Designing a minibinder for a PadR family regulator

The target is a DNA-binding transcriptional regulator of the PadR family.

Target sequence: MSNSNLIKGSLQTIILKLLEENEKMYGYEITQKVKELTAGEIKITEGALYPALHKLEAEGLLTTEIQQVDNRVRKYYSLTKDGQKEVSSKLAELQAFVENMQRIINPGLKPELGF

Starting binder sequence: DLIRTLREIIESGRAPPLRVEFEPDENEDRARVRLYRDGNLLEEMTVSREEMFEILDEVFAILPEDGNYVIVFLDEDEEDELVLVPEEVANALQ

Folding the sequences together gives this model.
């Protein structure tokens, strides 16, 4: 069982969270940030990332800006106003799920404080 | 150069069926990119994985919304396929 399979269900939430914290990012930058934050233990594949970005954009949660960098075209993603509102809801859902998993795995722990 | 070839095909007018394959190497920081036209390989290049994302950004920037093309990601365990089709075609397929 690979970490990439476990991550696919949360990938949209992860993208939204990263873009909330980093005004805009391009695709490779998103993969590198996840790798950095997880000390290399989680790798997002390109085949999982781009469909998730496309879906979020089609849903109106992301907007894009195309820039020319070193004679190349680079597509940056940013949250729309709707995307900013949706981040809070999706994060709350994910946090609640993590807290419930902690209760199952470590029944004596108080996840209320662990955000 | 694969991007130049793709751009020239797009600018020539009605594009034939096109396929762009991205094959990242999980064990190396490299990826292979291939362009097919009507099932025939036209171009193949090996790039760094960062360059592959830049190529992806350029491909998405130049592909028309109503084009006839398939973009495919290949990896060792599964094949991921990303298809861009016009909204009118997508609605007709429902």
């Amino acid at each position: 069982m690979s970490n990439s399979n476990l991550i696919k269900g949360s990938l949209q939430t992860i993208i939204l969270k990263l873009l909330e914290e980093n005004e805009k990012m391009y695709g490779y930058e998103i993969t590198q940030k996840v790798k950095e934050l997880t000390a290399g233990e989680i790798k997002i594949t390109e085949g999982a990332l781009y469909p998730a970005l496309h879906k979020l954009e089609a849903e109106g949660l992301l907007t894009t800006e195309i820039q020319q960098v070193d004679n190349r075209v680079r597509k940056y993603y940013s949250l729309t106003k709707d995307g900013q509102k949706e981040v809070s809801s999706k994060l709350a859902e994910l946090q609640a799920f993590v807290e419930n998993m902690q209760r199952i795995i470590n029944p004596g722990l108080k996840p209320e404080l662990g955000f | 150069d694969l991007i130049r070839t793709l751009r020239e095909i797009i600018e020539s007018g009605r594009a034939p069926p096109l396929r762009v394959e991205f094959e990242p190497d999980e064990n190396e920081d490299r990826a292979r990119v291939r362009l097919y036209r009507d099932g025939n390989l036209l171009e193949e290049m090996t790039v760094s994985r960062e360059e592959m994302f830049e190529i992806l950004d350029e491909v998405f920037a130049i592909l028309p919304e109503d084009g006839n093309y398939v973009i495919v990601f290949l990896d060792e365990d599964e094949e991921d396929e990303l298809v861009l089709v016009p909204e009118e075609v997508a609605n007709a397929l429902q």

All structures and outcomes here are computed, so every statement about binding is a prediction and not a measurement.

Variant 1. The binder's edits are E to R at position 54 and F to T at position 73. E54, on helix 2, forms salt bridges with target R72 and R74; F73, on strand 4, rests against target E46 and G47. True or false: this variant and the starting design are predicted to bind about equally? Result: False, the variant is predicted to bind worse, and its placement is uncertain. Facing arginines with another positive charge could be responsible, as could losing the aromatic ring.

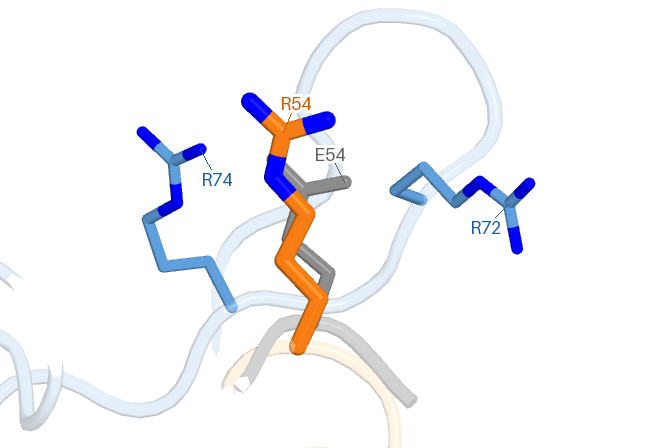
E to R at binder position 54 beside target R72 and R74, with the old side chain gray, the new one orange and target residues blue. These views use one predicted model apiece and draw its polar contacts as dashes; some don't hold up in repeat predictions, and the text doesn't count them.

Variant 2. The edit is M to R at position 52, where the helix 2 methionine lies against target E46. Does the modelled variant hold onto the target as well as before? Result: No, it holds less well, with no reliable placement. Although arginine could pair with E46, the site seems to prefer the uncharged methionine.

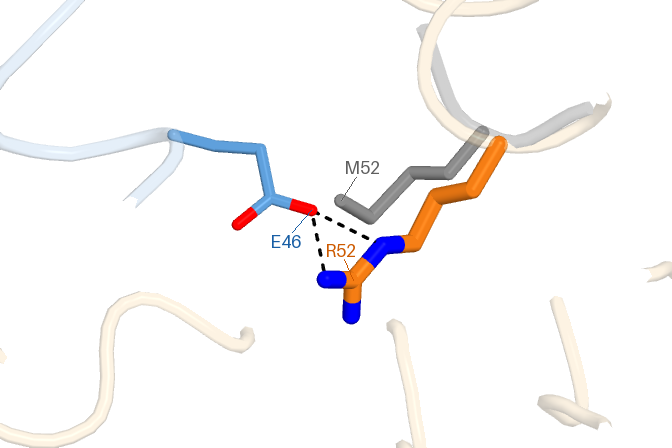
M to R at binder position 52, with target E46.

Variant 3. The edits are F to N at position 53 and D to F at position 80. F53, on helix 2, touches target G27, Y28, T31, E46, L49 and Y50; D80, on strand 5, has no steady contact. Is the variant predicted to be worse at binding than the starting design? Result: No, it is better, and both edits carry forward. The binder shifts, N53 hydrogen bonds to target E46 and Y50 while still touching Y28, and F80 grazes target G47. Binder F60, A61 and F73 gain contacts with target K75, I66 and Y50 respectively, though binder D57 loses its hydrogen bond to Y50. The small amide may suit these polar groups, but either edit could contribute.

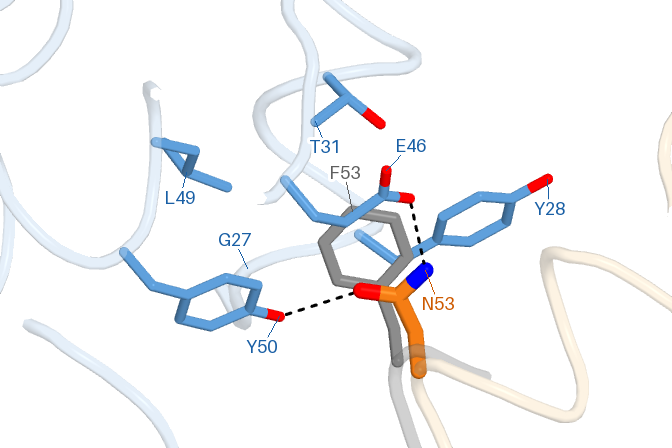
F to N at binder position 53, with target G27, Y28, T31, E46, L49 and Y50.

Variant 4. The edits are R to M at position 49 and E to I at position 54. On helix 2, R49 forms a salt bridge with target E46, and E54 pairs with target R72 and R74. True or false: predicted binding about matches the best design so far? Result: False, it is far worse, and no dependable pose emerges. Nonpolar side chains cannot make these salt bridges, which probably explains the loss.

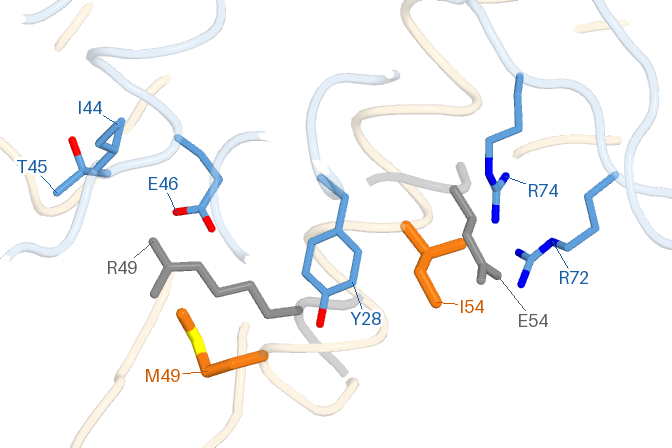
E to I at binder position 54 and R to M at position 49, near target E46, R72 and R74.

Variant 5. The edits are N to F at position 53 and E to H at position 79. N53 hydrogen bonds to target E46 and Y50; E79, on strand 5, has no steady contact. Is the variant expected to hold on as well as before? Result: No, it holds far less well, and its position is unresolved. Phenylalanine cannot make the amide's hydrogen bonds, but the histidine may share the blame.

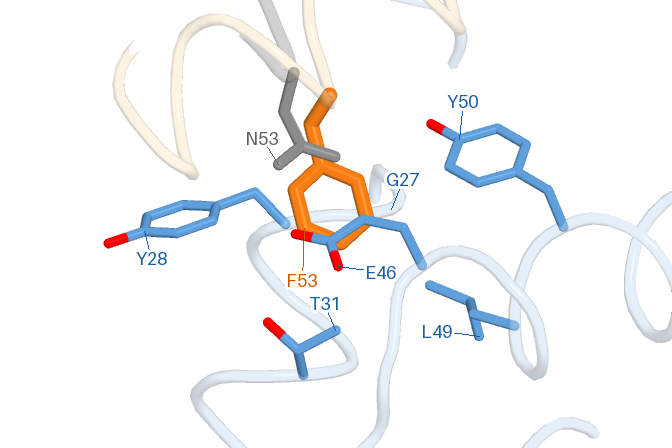
N to F at binder position 53, near target Y28, E46 and Y50.

Variant 6. The edits are D to W at position 57 and L to I at position 84. D57, on helix 2, touches target R74 and hydrogen bonds to the backbone of K75; L84, on strand 5, has no steady contact. Is predicted binding worse than for the best design so far? Result: No, it is about equivalent, and neither edit is kept. The binder takes a different pose, with W57 against target G27, Y28, L49, Y50 and L53 and hydrogen bonded to E46; I84 makes no lasting contact. The large ring's new contacts may offset those given up.

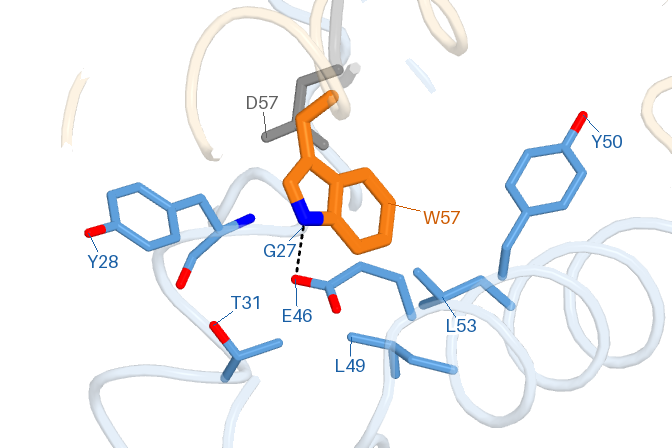
D to W at binder position 57, with the old binder laid onto the new pose, near target Y28, E46 and Y50.

Variant 7. The edits are E to A at position 54 and F to A at position 60. E54 pairs with target R72 and R74; F60, on helix 2, meets target Y50 and K75. True or false: the variant and the best design so far are predicted to bind about equally? Result: False, the variant binds worse. The pose shifts, A54 only brushes target R72, V73 and R74, and A60 skims K75. Alanine likely offers too little charge at one site, too little bulk at the other, or both.

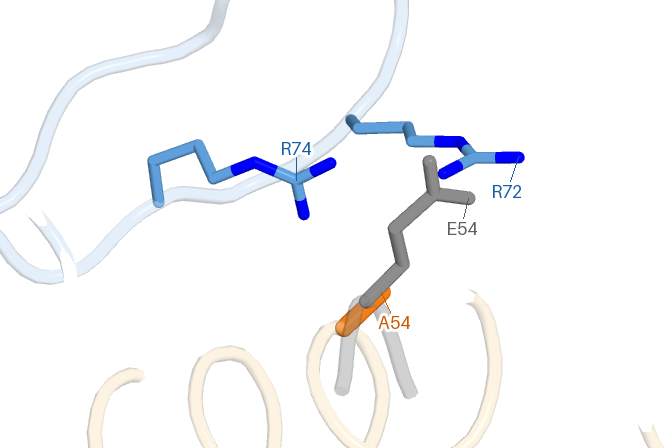
E to A at binder position 54, with target R72 and R74.

Variant 8. The edits are E to M at position 50 and E to Y at position 88. E50, on helix 2, leans on target Y28; E88, on helix 3, has no steady contact. Does the modelled hold remain as good? Result: No, it is far weaker, with no trustworthy placement. Removing acids may reduce attraction to the target's arginines, though the contacts alone do not explain so large a drop.

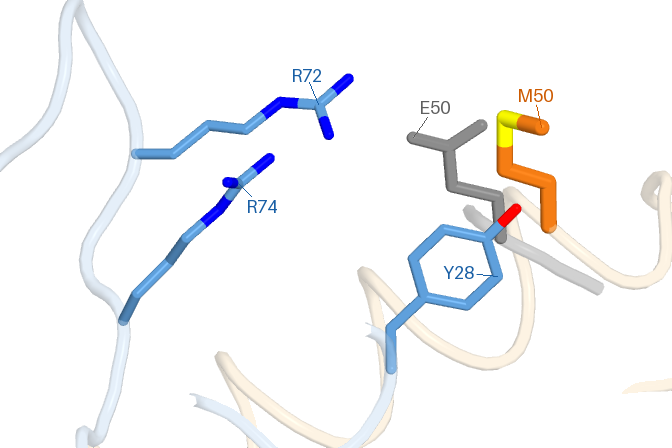
E to M at binder position 50, with target Y28, R72 and R74.

Variant 9. The edits are E to N at position 50 and F to N at position 60. E50 touches target Y28, and F60 touches target Y50 and K75. Is the variant predicted to bind worse than the best design so far? Result: Yes, far worse, and its pose is uncertain. Asparagine removes a charge at one site and a nonpolar surface at the other, and either could matter.

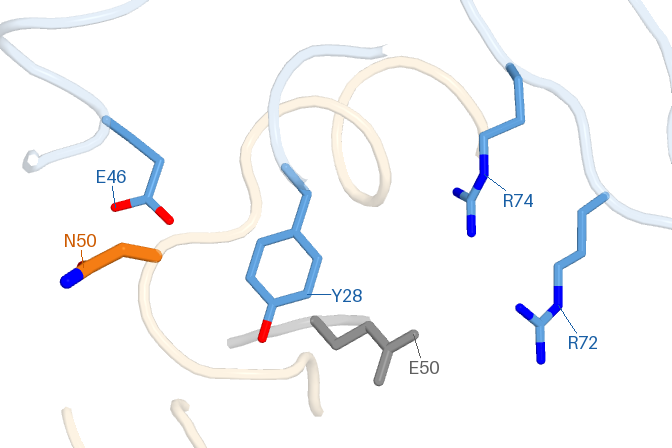
E to N at binder position 50, laid onto the earlier design's pose, with target Y28, E46, R72 and R74.

Variant 10. The edit is L to I at position 56, where the helix 2 leucine sits against target Y50. True or false: predicted binding about equals that of the best design so far? Result: False, the variant binds better and is carried forward. I56 touches target E46 as well as Y50, and binder F80 now reaches Y50 too. Isoleucine is the same size but branches nearer the backbone, which appears to fit this spot more snugly.

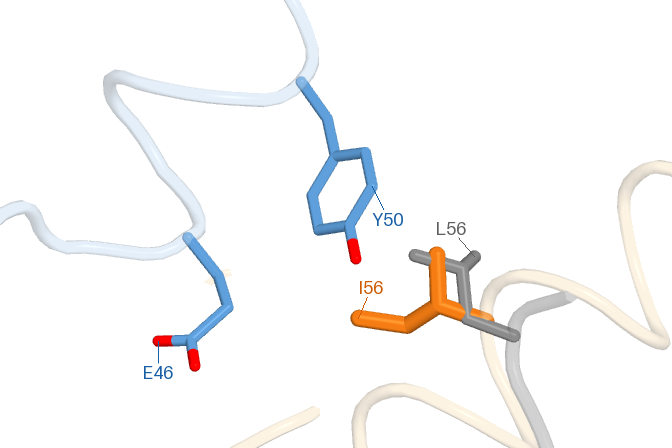
L to I at binder position 56, with target E46 and Y50.

Variant 11. The edits are E to S at position 54 and E to R at position 58. E54 pairs with target R72 and R74; E58, on helix 2, touches target V73. Is the variant expected to hold on as well as before? Result: No, it holds far less well and cannot be placed reliably. Trading acids for a serine and an arginine probably clashes with this positively charged strand of the target.

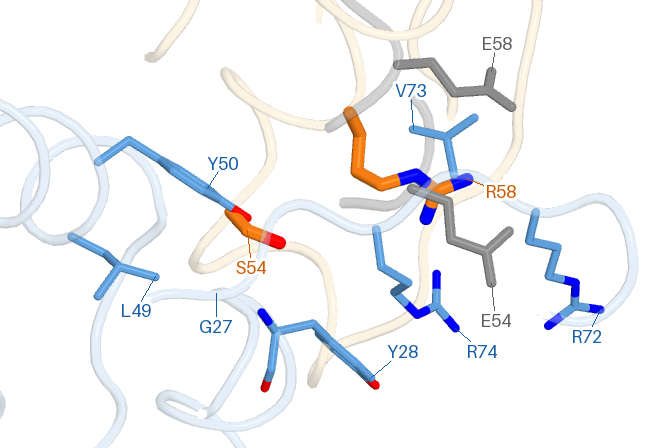
E to S at binder position 54 and E to R at position 58, laid onto the earlier design's pose, near target R72, V73 and R74.

Variant 12. The edit is N to F at position 53, this time alone. N53 touches target Y28 and hydrogen bonds to E46 and Y50. Is predicted binding worse than for the best design so far? Result: Yes, it is worse. F53 spreads across target G27, Y28, T31, E46 and Y50, while binder E50 and D57 gain hydrogen bonds to target Y26 and Y50 respectively. These gains apparently fail to replace the asparagine's own hydrogen bonds.

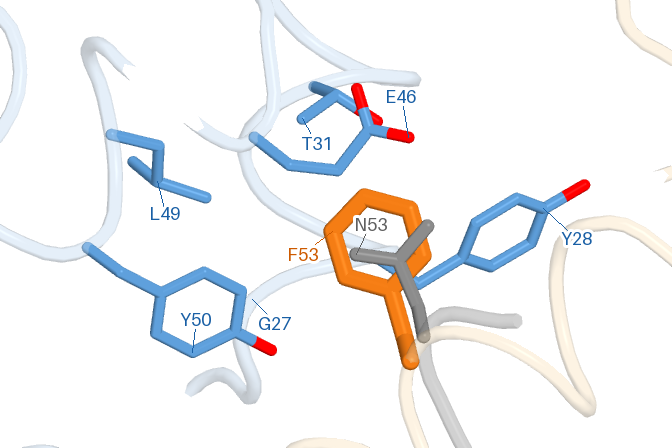
N to F at binder position 53, with target G27, Y28, T31, E46, L49 and Y50.

Variant 13. The edits are N to F at position 53 and F to L at position 60. N53 bonds to target E46 and Y50; F60 lies against target Y50 and K75. True or false: the variant and the best design so far are predicted to bind about equally? Result: True, and the edits are not kept. F53 touches the same residues as in variant 12, L60 retains Y50 and K75, and binder R49 gains a hydrogen bond to the backbone of target I44. Since only position 60 differs from variant 12, leucine seems to offset the cost of F53.

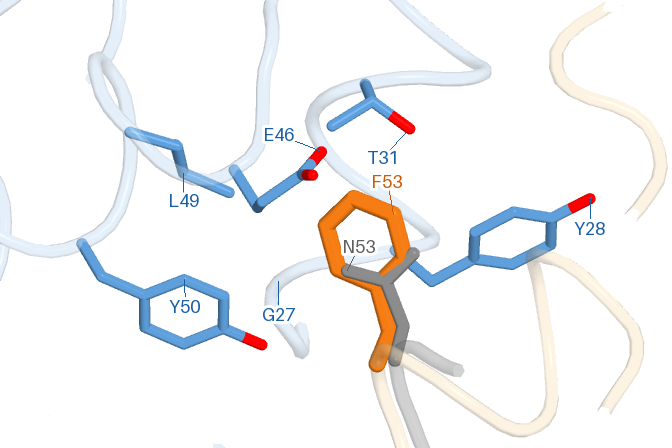
N to F at binder position 53, near target Y28, T31, E46 and Y50.

Variant 14. The edits are N to V at position 53 and A to M at position 61. N53 bonds to target E46 and Y50; A61, on helix 2, touches target I66. Does the modelled variant hold on as well as before? Result: No, it holds far less well. V53 reaches only target G27 and Y28, and M61 meets V73 instead of I66. Despite some gains elsewhere, binder F60 loses target K75, and binder F73 loses P51 and H54. Valine's inability to form the amide's bonds and methionine's extra bulk are both plausible causes.

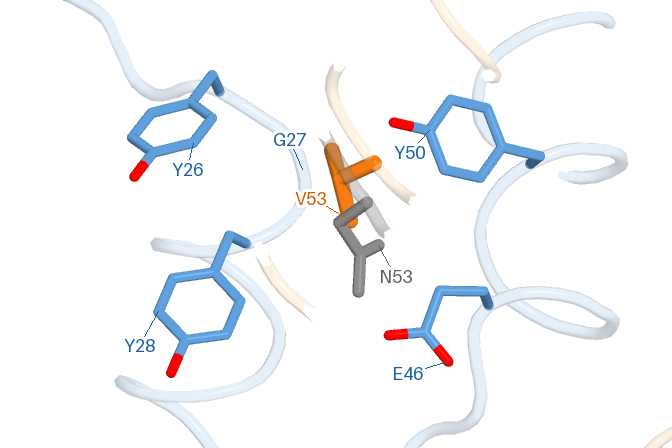
N to V at binder position 53, with target Y26, G27, Y28, E46 and Y50.

Variant 15. The edits are F to L at position 60 and L to I at position 82. F60 touches target Y50 and K75; L82, on strand 5, has no steady contact. Is the variant predicted to be worse than the best design so far? Result: No, it is better, and both edits carry forward. L60 lightly touches target Y50, K75 and Y77, I82 makes no lasting contact, and binder F80 gains target P51. The smaller leucine may let neighbors settle, consistent with variant 13, but I82 could also help indirectly.

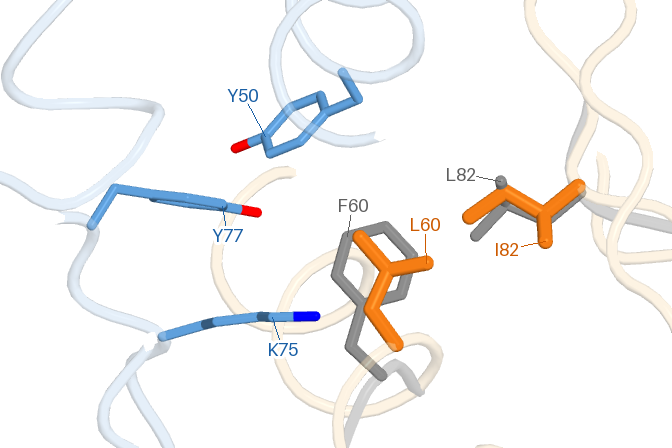
F to L at binder position 60 and L to I at position 82, with target Y50, K75 and Y77.

Variant 16. The edits are E to F at position 50 and F to T at position 73. E50 touches target Y28 and now forms a salt bridge with R74; F73 covers target Y50, P51 and H54. True or false: predicted binding about matches the best design so far? Result: False, it is far worse. The pose shifts, F50 meets target Y28 and R72, and T73 hydrogen bonds to the backbone of G47. Binder I56, D75 and F80 each lose contact with part of that target helix. The missing salt bridge and the missing ring at 73 may both contribute.

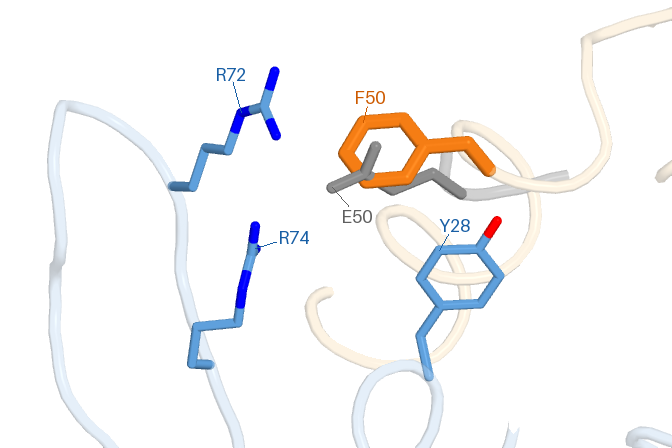
E to F at binder position 50, with target Y28, R72 and R74.

Variant 17. The edits are R to Q at position 49 and L to I at position 60. R49 pairs with target E46; L60 brushes target Y50, K75 and Y77. Is the variant expected to hold on as well as before? Result: No, it holds far less well. Q49 has no steady contact, I60 rests on Y50 alone, and binder D57 loses target R74. The broken salt bridge is a likely cause, though isoleucine's shape may matter too.

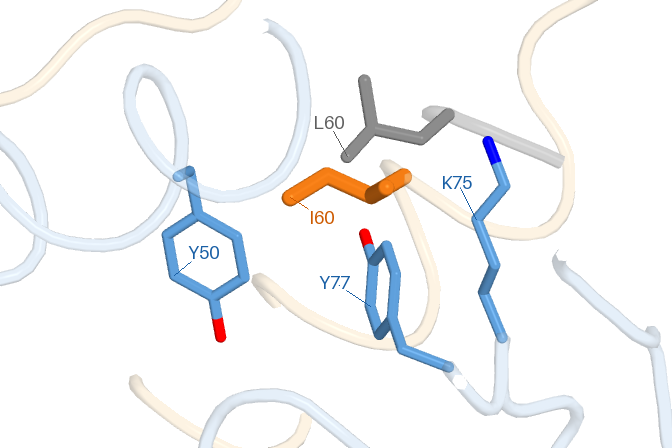
L to I at binder position 60, with target Y50, K75 and Y77.

Variant 18. The edits are R to M at position 49 and D to Y at position 57. R49 pairs with target E46; D57 touches target R74 and bonds to the backbone of K75. Is predicted binding worse than for the best design so far? Result: Yes, far worse, with no credible placement. Methionine gives up the salt bridge, and tyrosine may crowd the space that aspartate fits.

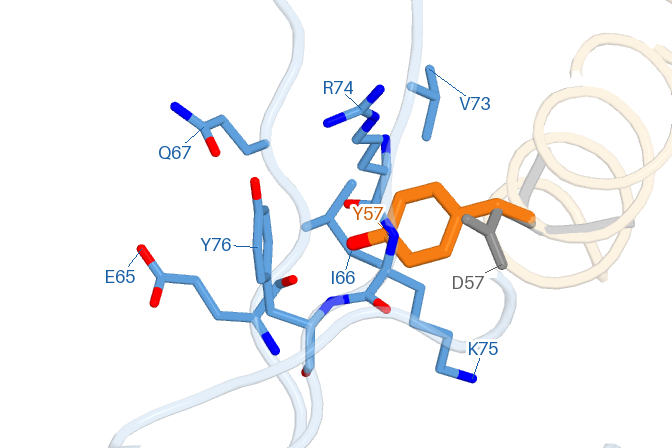
D to Y at binder position 57, laid onto the earlier design's pose, near target V73, R74 and K75.

The best design overall is variant 15, which carries N53, I56, L60, F80 and I82. It is predicted to bind far better than the start, with a confidently modelled interface.

Final binder sequence: DLIRTLREIIESGRAPPLRVEFEPDENEDRARVRLYRDGNLLEEMTVSREEMNEIIDEVLAILPEDGNYVIVFLDEDEEFEIVLVPEEVANALQ

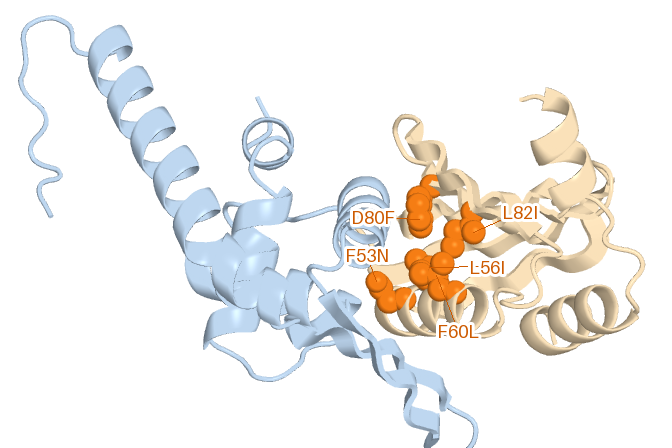
The final complex, with the target pale blue, the binder pale orange and side chains that differ from the start as orange spheres.

What does this target want from a binder? The predictions favor matching charges along helix 2: binder R49 against target E46, E50 against R74 and E54 against R72, with D57 reaching the backbone of K75. Every variant that replaces R49, E50 or E54 fares worse, although each also carries another edit.

Around target E46 and Y50, the predictions favor a hydrogen-bonding asparagine at binder position 53 and a branched, nonpolar isoleucine at 56, both supported by single edits. Leucine suits position 60 despite its light contact. In the final model, binder F73 and F80 lay aromatic rings over target Y50 and P51, binder D75 pairs with target K8, and binder A61 fits against target I66.

The predictions argue against arginine at binder position 52, against positive charges facing the target's arginines, and against swapping N53 for a nonpolar side chain merely to touch more of the target.